# Varying an antibody Fv against an Alcaligenaceae ferredoxin

The starting design was an antibody Fv modelled against a ferredoxin from Alcaligenaceae. All structures and changes in binding described here were calculated, and none was measured.

Target: MSDAQDSHVVNVMPADWRFEAGPGEALVGAAARAGIRLPASCRNGTCRTCMCALVEGEVAYPGGRPGLTAEEMQEGWILPCVARARTDLRIEVPDAAPLEIAPPRPIMTGPRR

Starting design: VH: QVQLVQSGAEMKKPGASVKVSCKASGYTSTRSPIHWVRQAPGQGLEWMGWILGLIGSTNYAQKFQDWVTMTRDTSINTAYMELRLRSDDTAVYYCARNSVKASPITIADWGQGTLVTVSS VL: DIQMTQSPSFLSASVGDRVTITCRASQGISNYLAWYQQKPGKAPKLLIYAASSLLRGVPSRFGGSGSGTEFTLTISSLQPEDFATYYCQQRYRTPYTFGPGTKVEIK

Folding the sequences together gives this model.
């Protein structure tokens, strides 16, 4: 994962943080690996808590259409909990924060589909 | 299909300010970030700054930090660039949107440009 | 700030020629690189984003490659309408600086 040629850089604004997303890796999970918390709840693309703006680049949804309208996708909205980077990205996530240590987060394996 | 339409040409003196508007028409969203780029006559392109779409955060090139203010009015889909002018600020000023692919449609537009002439 | 250079500054070529324009960054910019075409009196037009992604509607004769510090724009078979000035822009870190441009003239 650390030196894969098909990894992509994801830039989070306005904080101006950067993390790497591996092939087939959802953005929320990749951010967490790098110590960055992106908003998320259901992590399966239905609750829209993770919804953020794609500022630059291209994403894909290999698990099928996300819980966004066609108009929202046209306007650049994405769901990082299910989106994968196809290029280097820039996303606007005003509520992004460093991961905190205080209460441990549950270790979540991805849901089986 | 999506257009950014800018306000008309301006003639100003050094020390005056200019406020250029950039109105999105068609299907564009005020949530898209807006970049401002200028081009002096016979010269290349110079990035001035941007205003982010969700919360309106700005980032200016250091050269413009004390001279430019970028704002937006989401109720009318319009971004603004206001510049306190110096004698060397004659240029065409462009607004532009980023390229993204969150759907089958990729969005990337530039406004038509606004000539600002500064003469003493 | 990240400085961008382009080579050549100017080129003259015949219809049907393969044209290559190089853009270099003063530090690594991953794939945060865009290419623009600008015709006189017109706004720039985006051709390529993310170093190699062709914008929809741009003819397939345009291609982009590179990563890190060195990037190329290629026009595989130059057409009369490709007579323009071409700019690269790094989009890695603000200020998102442009290259100085490459003017392409058709013989």
């Amino acid at each position: 994962m650390s030196d894969a040629q098909d990894s992509h850089v994801v830039n989070v604004m306005p904080a101006d943080w950067r993390f790497e997303a591996g092939p087939g890796e959802a953005l929320v999970g990749a951010a967490a690996r790098a110590g960055i918390r992106l908003p998320a709840s259901c992590r399966n693309g239905t609750c829209r808590t993770c919804m953020c703006a794609l500022v630059e680049g291209e994403v894909a949804y290999p698990g099928g259409r996300p819980g966004l309208t066609a108009e929202e996708m046209q306007e650049g909205w994405i769901l990082p909990c299910v989106a994968r980077a196809r290029t280097d990205l820039r996303i606007e996530v005003p509520d992004a924060a460093p991961l905190e240590i205080a209460p441990p987060r549950p270790i979540m394996t991805g849901p089986r589909r | 299909q999506v257009q950014l339409v800018q306000s008309g040409a301006e003639m100003k003196k050094p020390g005056a300010s200019v406020k250029v508007s950039c109105k999105a028409s068609g299907y564009t969203s005020t949530r898209s970030p807006i970049h401002w780029v200028r081009q002096a006559p016979g010269q290349g392109l110079e990035w001035m700054g941007w205003i982010l779409g969700l919360i309106g955060s700005t980032n200016y090139a250091q050269k413009f930090q004390d001279w430019v203010t970028m704002t937006r009015d989401t109720s009318i889909n319009t971004a603004y660039m206001e510049l306190r002018l110096r004698s060397d600020d004659t240029a065409v000023y462009y607004c532009a949107r980023n390229s993204v692919k969150a759907s089958p449609i990729t969005i990337a537009d530039w406004g038509q440009g606004t000539l600002v002439t500064v003469s003493s | 700030d990240i400085q961008m250079t382009q080579s050549p500054s100017f080129l003259s070529a015949s219809v049907g020629d393969r044209v290559t324009i190089t853009c270099r960054a003063s530090q690594g910019i991953s794939n945060y690189l865009a290419w623009y075409q600008q015709k006189p009196g017109k706004a720039p037009k985006l051709l390529i984003y993310a170093a190699s992604s062709l914008l929809r509607g741009v003819p397939s004769r345009f291609g982009g490659s590179g990563s890190g510090t060195e990037f190329t724009l290629t026009i595989s078979s130059l057409q009369p309408e490709d007579f323009a000035t071409y700019y690269c822009q790094q989009r890695y870190r603000t200020p998102y600086t442009f290259g100085p441009g490459t003017k392409v003239e058709i013989k």

Numbering runs sequentially along each chain. The Fv sat across the target's strands and neighboring loops. Heavy-chain CDR-H2 lay against target Met13, Pro14, Trp77 and Pro94, and its backbone hydrogen-bonded to Glu92. Light-chain CDR-L3 met target Arg18, Glu56 and Arg90, while CDR-L1 reached Asp88.

Each variant was built on the best design so far, called the working design, and compared with it.

## Heavy-chain Trp50→Ile + Asn98→Arg

Predicted binding was much weaker. Trp50 had packed against target Met13, Val55 and Arg90, whereas the smaller Ile only grazed Met13. Asn98 had hydrogen-bonded to the target's Val55 backbone, but Arg found no stable partner. The Fv took a different pose, and either loss could have been responsible.

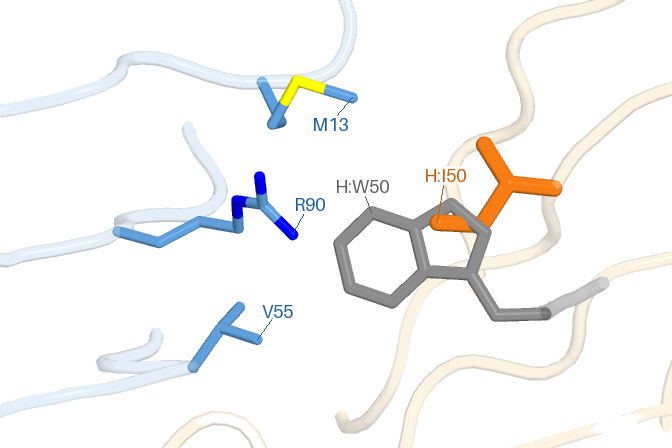
Heavy-chain Trp50→Ile near target Met13, Val55 and Arg90, with the old side chain gray, the new one orange and target residues blue. Here and below, any dashes link polar atoms that lie close in one sampled model; only those that persist from model to model count as bonds in the text.

## Heavy-chain Ile55→Gly + Ala102→Leu

This pair was strongly disfavored by the calculation, which found no reliable pose. Ile55 had packed on target Pro94 and bonded to Glu92 through its backbone. Gly removed that side chain and may have loosened the loop. Ala102 had only brushed target Leu54 and Met73, and the effect of enlarging it could not be separated.

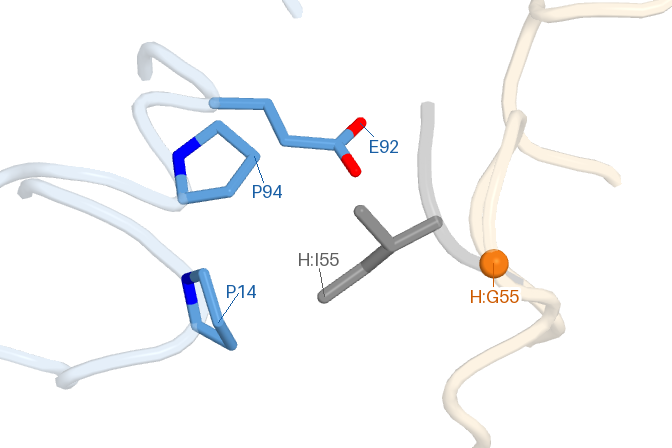
Heavy-chain Ile55→Gly, overlaid on the earlier pose, with target Pro14, Glu92 and Pro94.

## Heavy-chain Leu54→Met + light-chain Tyr92→Trp

The variant outperformed the starting design in silico and became the working design. The pose shifted. Flexible Met54 kept Leu's packing on target Ala53 and Trp77, and reached Glu75 in place of Glu92 and Pro94. Trp92 kept the contacts with target Arg18 and lost a backbone hydrogen bond to Arg90, but its larger ring extended to Val9, plausibly burying more nonpolar surface.

Elsewhere, heavy-chain Ser57 gained packing on target Pro14, while light-chain Tyr32 stopped packing on Val9 and Asp88.

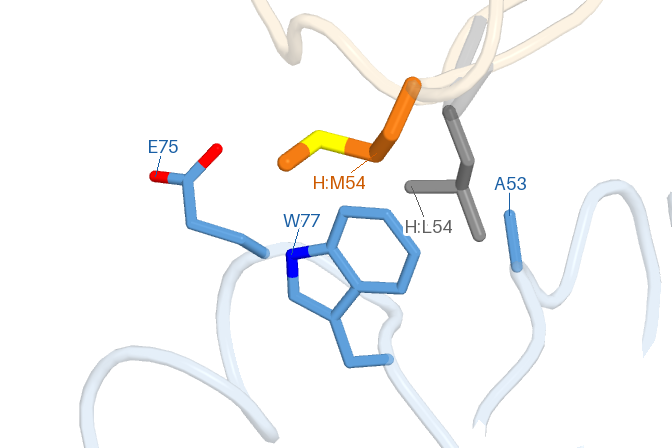
Heavy-chain Leu54→Met by target Ala53, Glu75 and Trp77, with the old binder overlaid on the new pose.

## Heavy-chain Ile55→Phe + light-chain Thr94→Ser

These substitutions were predicted to improve binding and were carried forward. Ile55 had by now settled against target Ala53, Trp77, Glu92 and Pro94. Phe kept those contacts and the backbone bond to Glu92, and also reached Cys52, suggesting that a ring filled this largely nonpolar patch better. Ser94 kept Thr's backbone hydrogen bond to target Asp16 but lost the side-chain one.

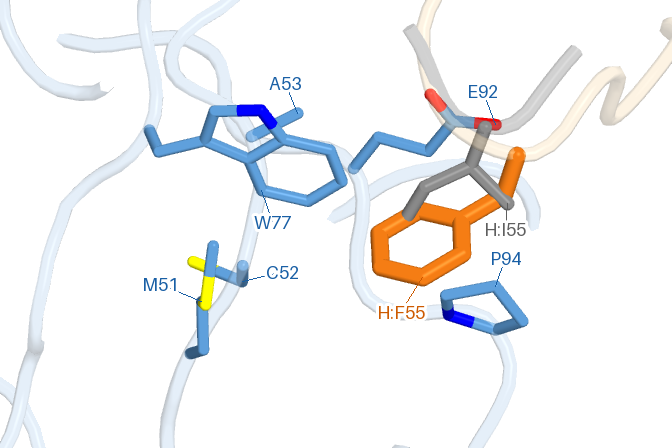
Heavy-chain Ile55→Phe among target Cys52, Ala53, Trp77, Glu92 and Pro94.

## Heavy-chain Arg31→Tyr + Asn59→Val

The variant underperformed badly in silico. Arg31 had lightly touched target Glu75 and Trp77, whereas Tyr packed on Arg48 and Met51. Val59 packed on target Pro14 and Pro94 but could not reproduce Asn's hydrogen bond to the Pro14 backbone. As the pose shifted, heavy-chain Met54 lost target Ala53 and Gly76, and light-chain Trp92 lost Val9. The new packing apparently did not repay these losses.

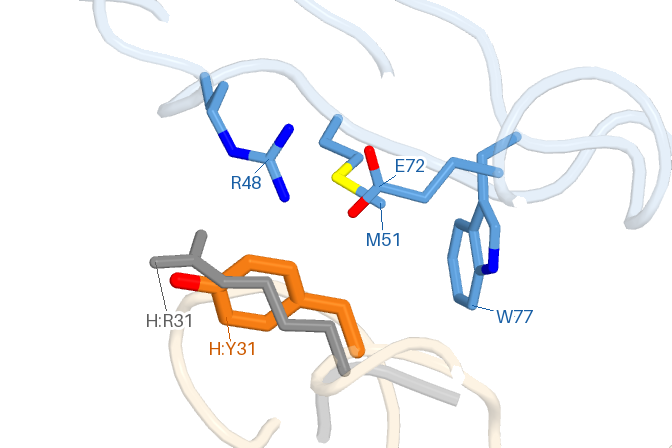
Heavy-chain Arg31→Tyr with target Arg48, Met51, Glu72 and Trp77, the old binder overlaid on the new pose.

## Heavy-chain Ile105→Leu + light-chain Trp92→Tyr

The calculation disfavored this combination. Leu105 packed on target Glu56 as Ile had. Tyr92 still held target Arg18 but no longer packed on Val9, and a new hydrogen bond from light-chain Arg93 to the target's Asp16 backbone did not compensate. This supported a role for the larger Trp ring, without isolating it.

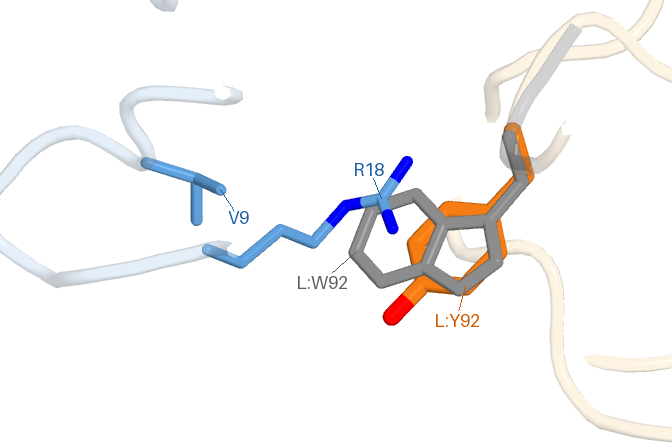
Light-chain Trp92→Tyr beside target Val9 and Arg18.

## Heavy-chain Gly56→Arg + light-chain Arg93→Tyr

Predicted binding was essentially unchanged, so the working design stayed. Position 56 bonded to target Glu92 through its backbone with either residue. Tyr93 removed a positive charge near target Arg18 and packed on Asp16 and Arg18. The contacts did not explain why this brought no net gain.

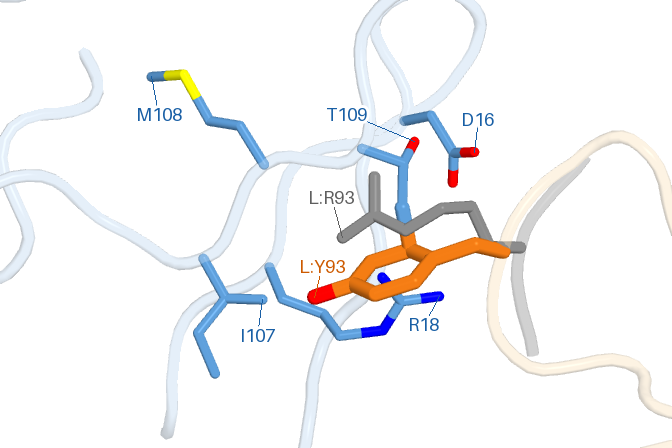
Light-chain Arg93→Tyr with target Asp16, Arg18, Ile107, Met108 and Thr109.

## Heavy-chain Ser57→Asp + Ile105→Leu

This pair was predicted to impair binding severely, leaving no credible pose. Ser57 had packed on target Pro14 and hydrogen-bonded to Glu92 through both backbone and hydroxyl. Asp would replace that hydroxyl with a negative charge facing another, a likelier cause than the conservative change at 105, beside target Glu56.

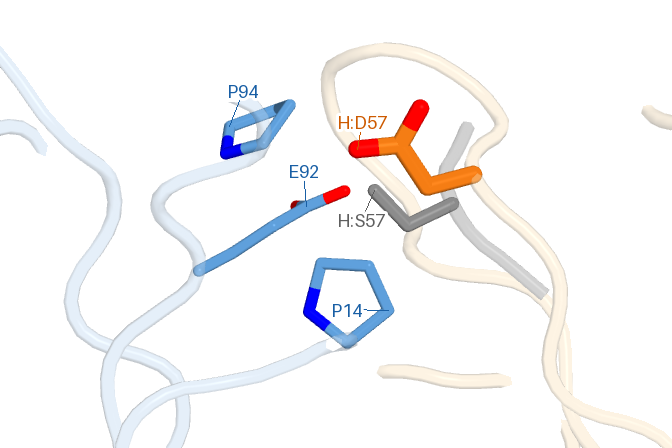
Heavy-chain Ser57→Asp, placed on the earlier pose, with target Pro14, Glu92 and Pro94.

## Heavy-chain Gly53→Pro + light-chain Arg93→Gly

Predicted binding fell sharply, and the Fv could not be placed with confidence. Gly53 had hardly contacted target Glu92, and Arg93 had sat near the like-charged Arg18, so lost contacts explained little. Pro may have distorted CDR-H2, or Gly may have made CDR-L3 too flexible.

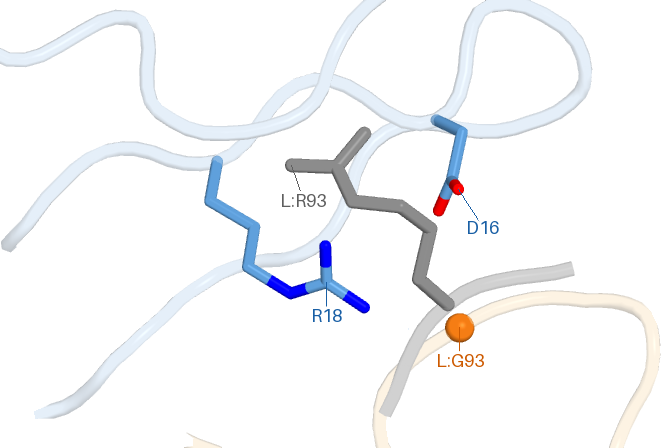
Light-chain Arg93→Gly near target Asp16 and Arg18.

## Heavy-chain Ser57→Arg + Asn59→Gly

The calculation heavily disfavored this variant and gave no dependable pose. The substitutions removed Ser57's hydroxyl, bonded to target Glu92, and Asn59's amide, bonded to the Pro14 backbone. Although Arg complements Glu in charge, this site may have needed a small, well-placed hydrogen-bond donor.

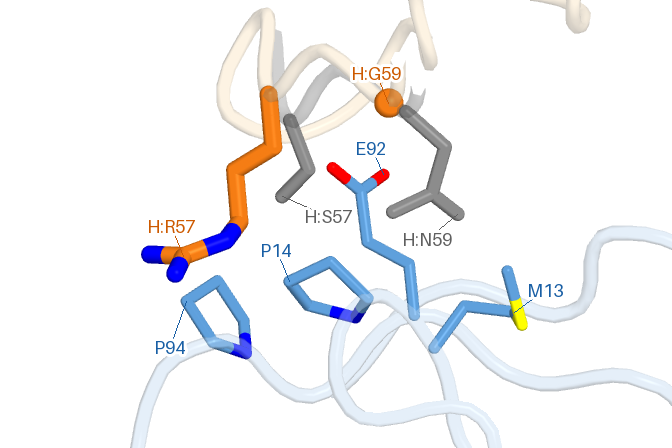
Heavy-chain Ser57→Arg + Asn59→Gly, overlaid on the earlier pose, with target Met13, Pro14, Glu92 and Pro94.

## Heavy-chain Leu52→Gly + light-chain Ser94→Asn

Predicted binding was far weaker, with no convincing pose. Leu52 had packed on target Met13 and Glu92, and Gly probably left a cavity there. Ser94 had bonded to target Asp16 through its backbone, and Asn's share of the loss was unclear.

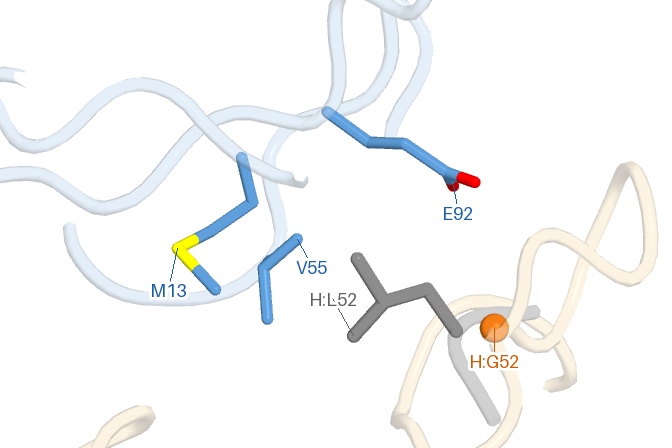
Heavy-chain Leu52→Gly, placed on the earlier pose, with target Met13, Val55 and Glu92.

## Heavy-chain Leu52→Trp + light-chain Trp92→Tyr

This variant greatly underperformed in silico, and its pose was uncertain. Tyr92, which had earlier fallen short of target Val9, had still allowed a defined complex then. Suspicion therefore fell on Trp52, perhaps too bulky for Leu's place against target Met13 and Glu92.

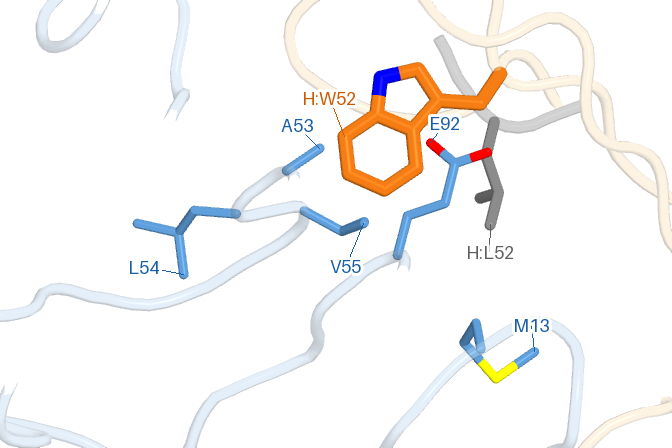
Heavy-chain Leu52→Trp, overlaid on the earlier pose, with target Met13, Ala53, Leu54, Val55 and Glu92.

## Heavy-chain Leu52→Met + Ile105→Tyr

The calculation rated this pair about level with the working design, which was retained. Met52 preserved the packing on target Met13 and Glu92, and Tyr105 that on Glu56. Taken with the Gly and Trp variants, this suggested that position 52 suited a medium-sized hydrophobic residue.

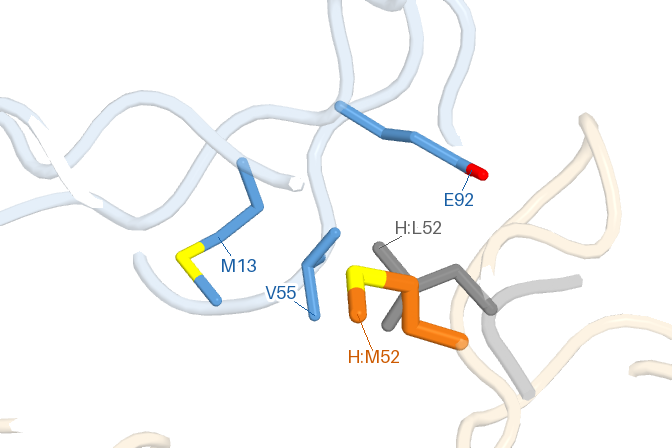
Heavy-chain Leu52→Met beside target Met13, Val55 and Glu92.

## Light-chain Arg91→Lys + Ser94→Thr

Predicted binding was stronger, and this variant became the working design. Lys91 kept Arg's salt bridge with target Glu56 and its backbone hydrogen bond to Arg90. Thr94, the original residue, restored the side-chain hydrogen bond to target Asp16, and heavy-chain Asn59 gained packing on Pro14. The restored bond may have helped, but neither substitution was tested alone.

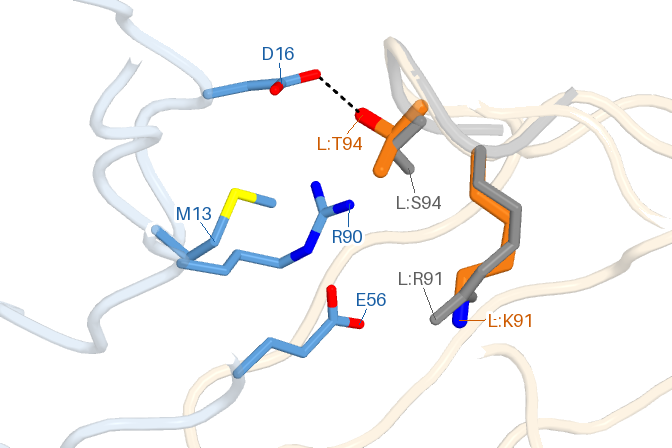
Light-chain Arg91→Lys + Ser94→Thr with target Met13, Asp16, Glu56 and Arg90.

## Heavy-chain Gly56→Arg + light-chain Arg93→Ser

Predicted binding hardly moved, and the substitutions were not kept. Arg56 again preserved the backbone bond to target Glu92. Ser93 removed the like charge near target Arg18 and hydrogen-bonded to Asp16. Either that repulsion mattered little, or Arg56 offset the benefit in both variants containing it.

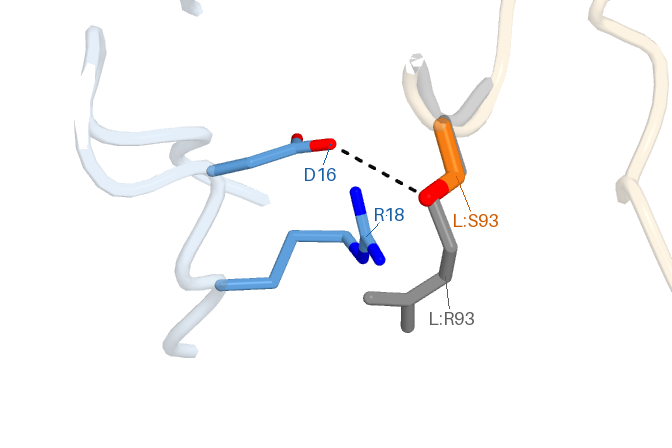
Light-chain Arg93→Ser near target Asp16 and Arg18.

## The final design

The best design carried heavy-chain Leu54→Met + Ile55→Phe and light-chain Arg91→Lys + Tyr92→Trp, with light-chain Thr94 back in place. Its interface was modelled with confidence, and its predicted binding was much stronger than that of the starting design.

Final design: VH: QVQLVQSGAEMKKPGASVKVSCKASGYTSTRSPIHWVRQAPGQGLEWMGWILGMFGSTNYAQKFQDWVTMTRDTSINTAYMELRLRSDDTAVYYCARNSVKASPITIADWGQGTLVTVSS VL: DIQMTQSPSFLSASVGDRVTITCRASQGISNYLAWYQQKPGKAPKLLIYAASSLLRGVPSRFGGSGSGTEFTLTISSLQPEDFATYYCQQKWRTPYTFGPGTKVEIK

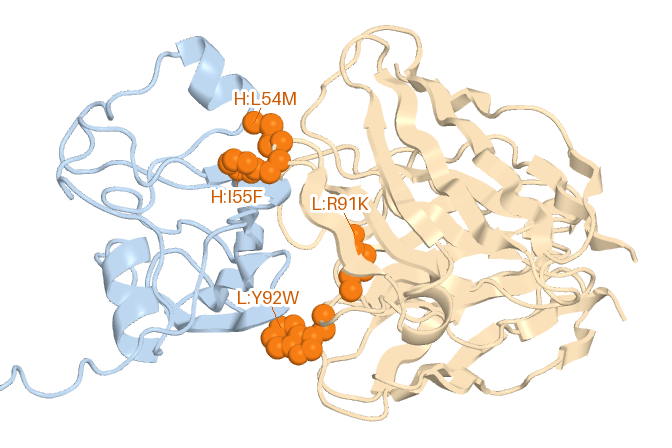
The final complex, with the target pale blue, the binder pale orange and side chains that differ from the start as orange spheres.

## What this target wants from a binder

These preferences were inferred from paired substitutions. In the heavy chain, the predictions favored a CDR-H2 that surrounded target Glu92 with backbone hydrogen bonds, supported by small, polar Ser57 and by Asn59 bonded to the Pro14 backbone. They favored nonpolar packing alongside: Trp50 against target Met13 and Arg90, Leu or Met at 52 against Met13, and Met54 and aromatic Phe55 against Ala53 and Trp77.

In the light chain, they favored a positive charge at 91 facing target Glu56, a large ring at 92 spanning Val9 and Arg18, and Thr94 hydrogen-bonded to Asp16. Heavy-chain Arg56 and Tyr105, and light-chain Tyr93 or Ser93, appeared tolerated without net benefit.

The calculations argued against variants that shrank heavy-chain Trp50, put Gly at 52 or 55, crowded 52 with Trp, placed Pro at 53, charged 57 or removed the amide at 59.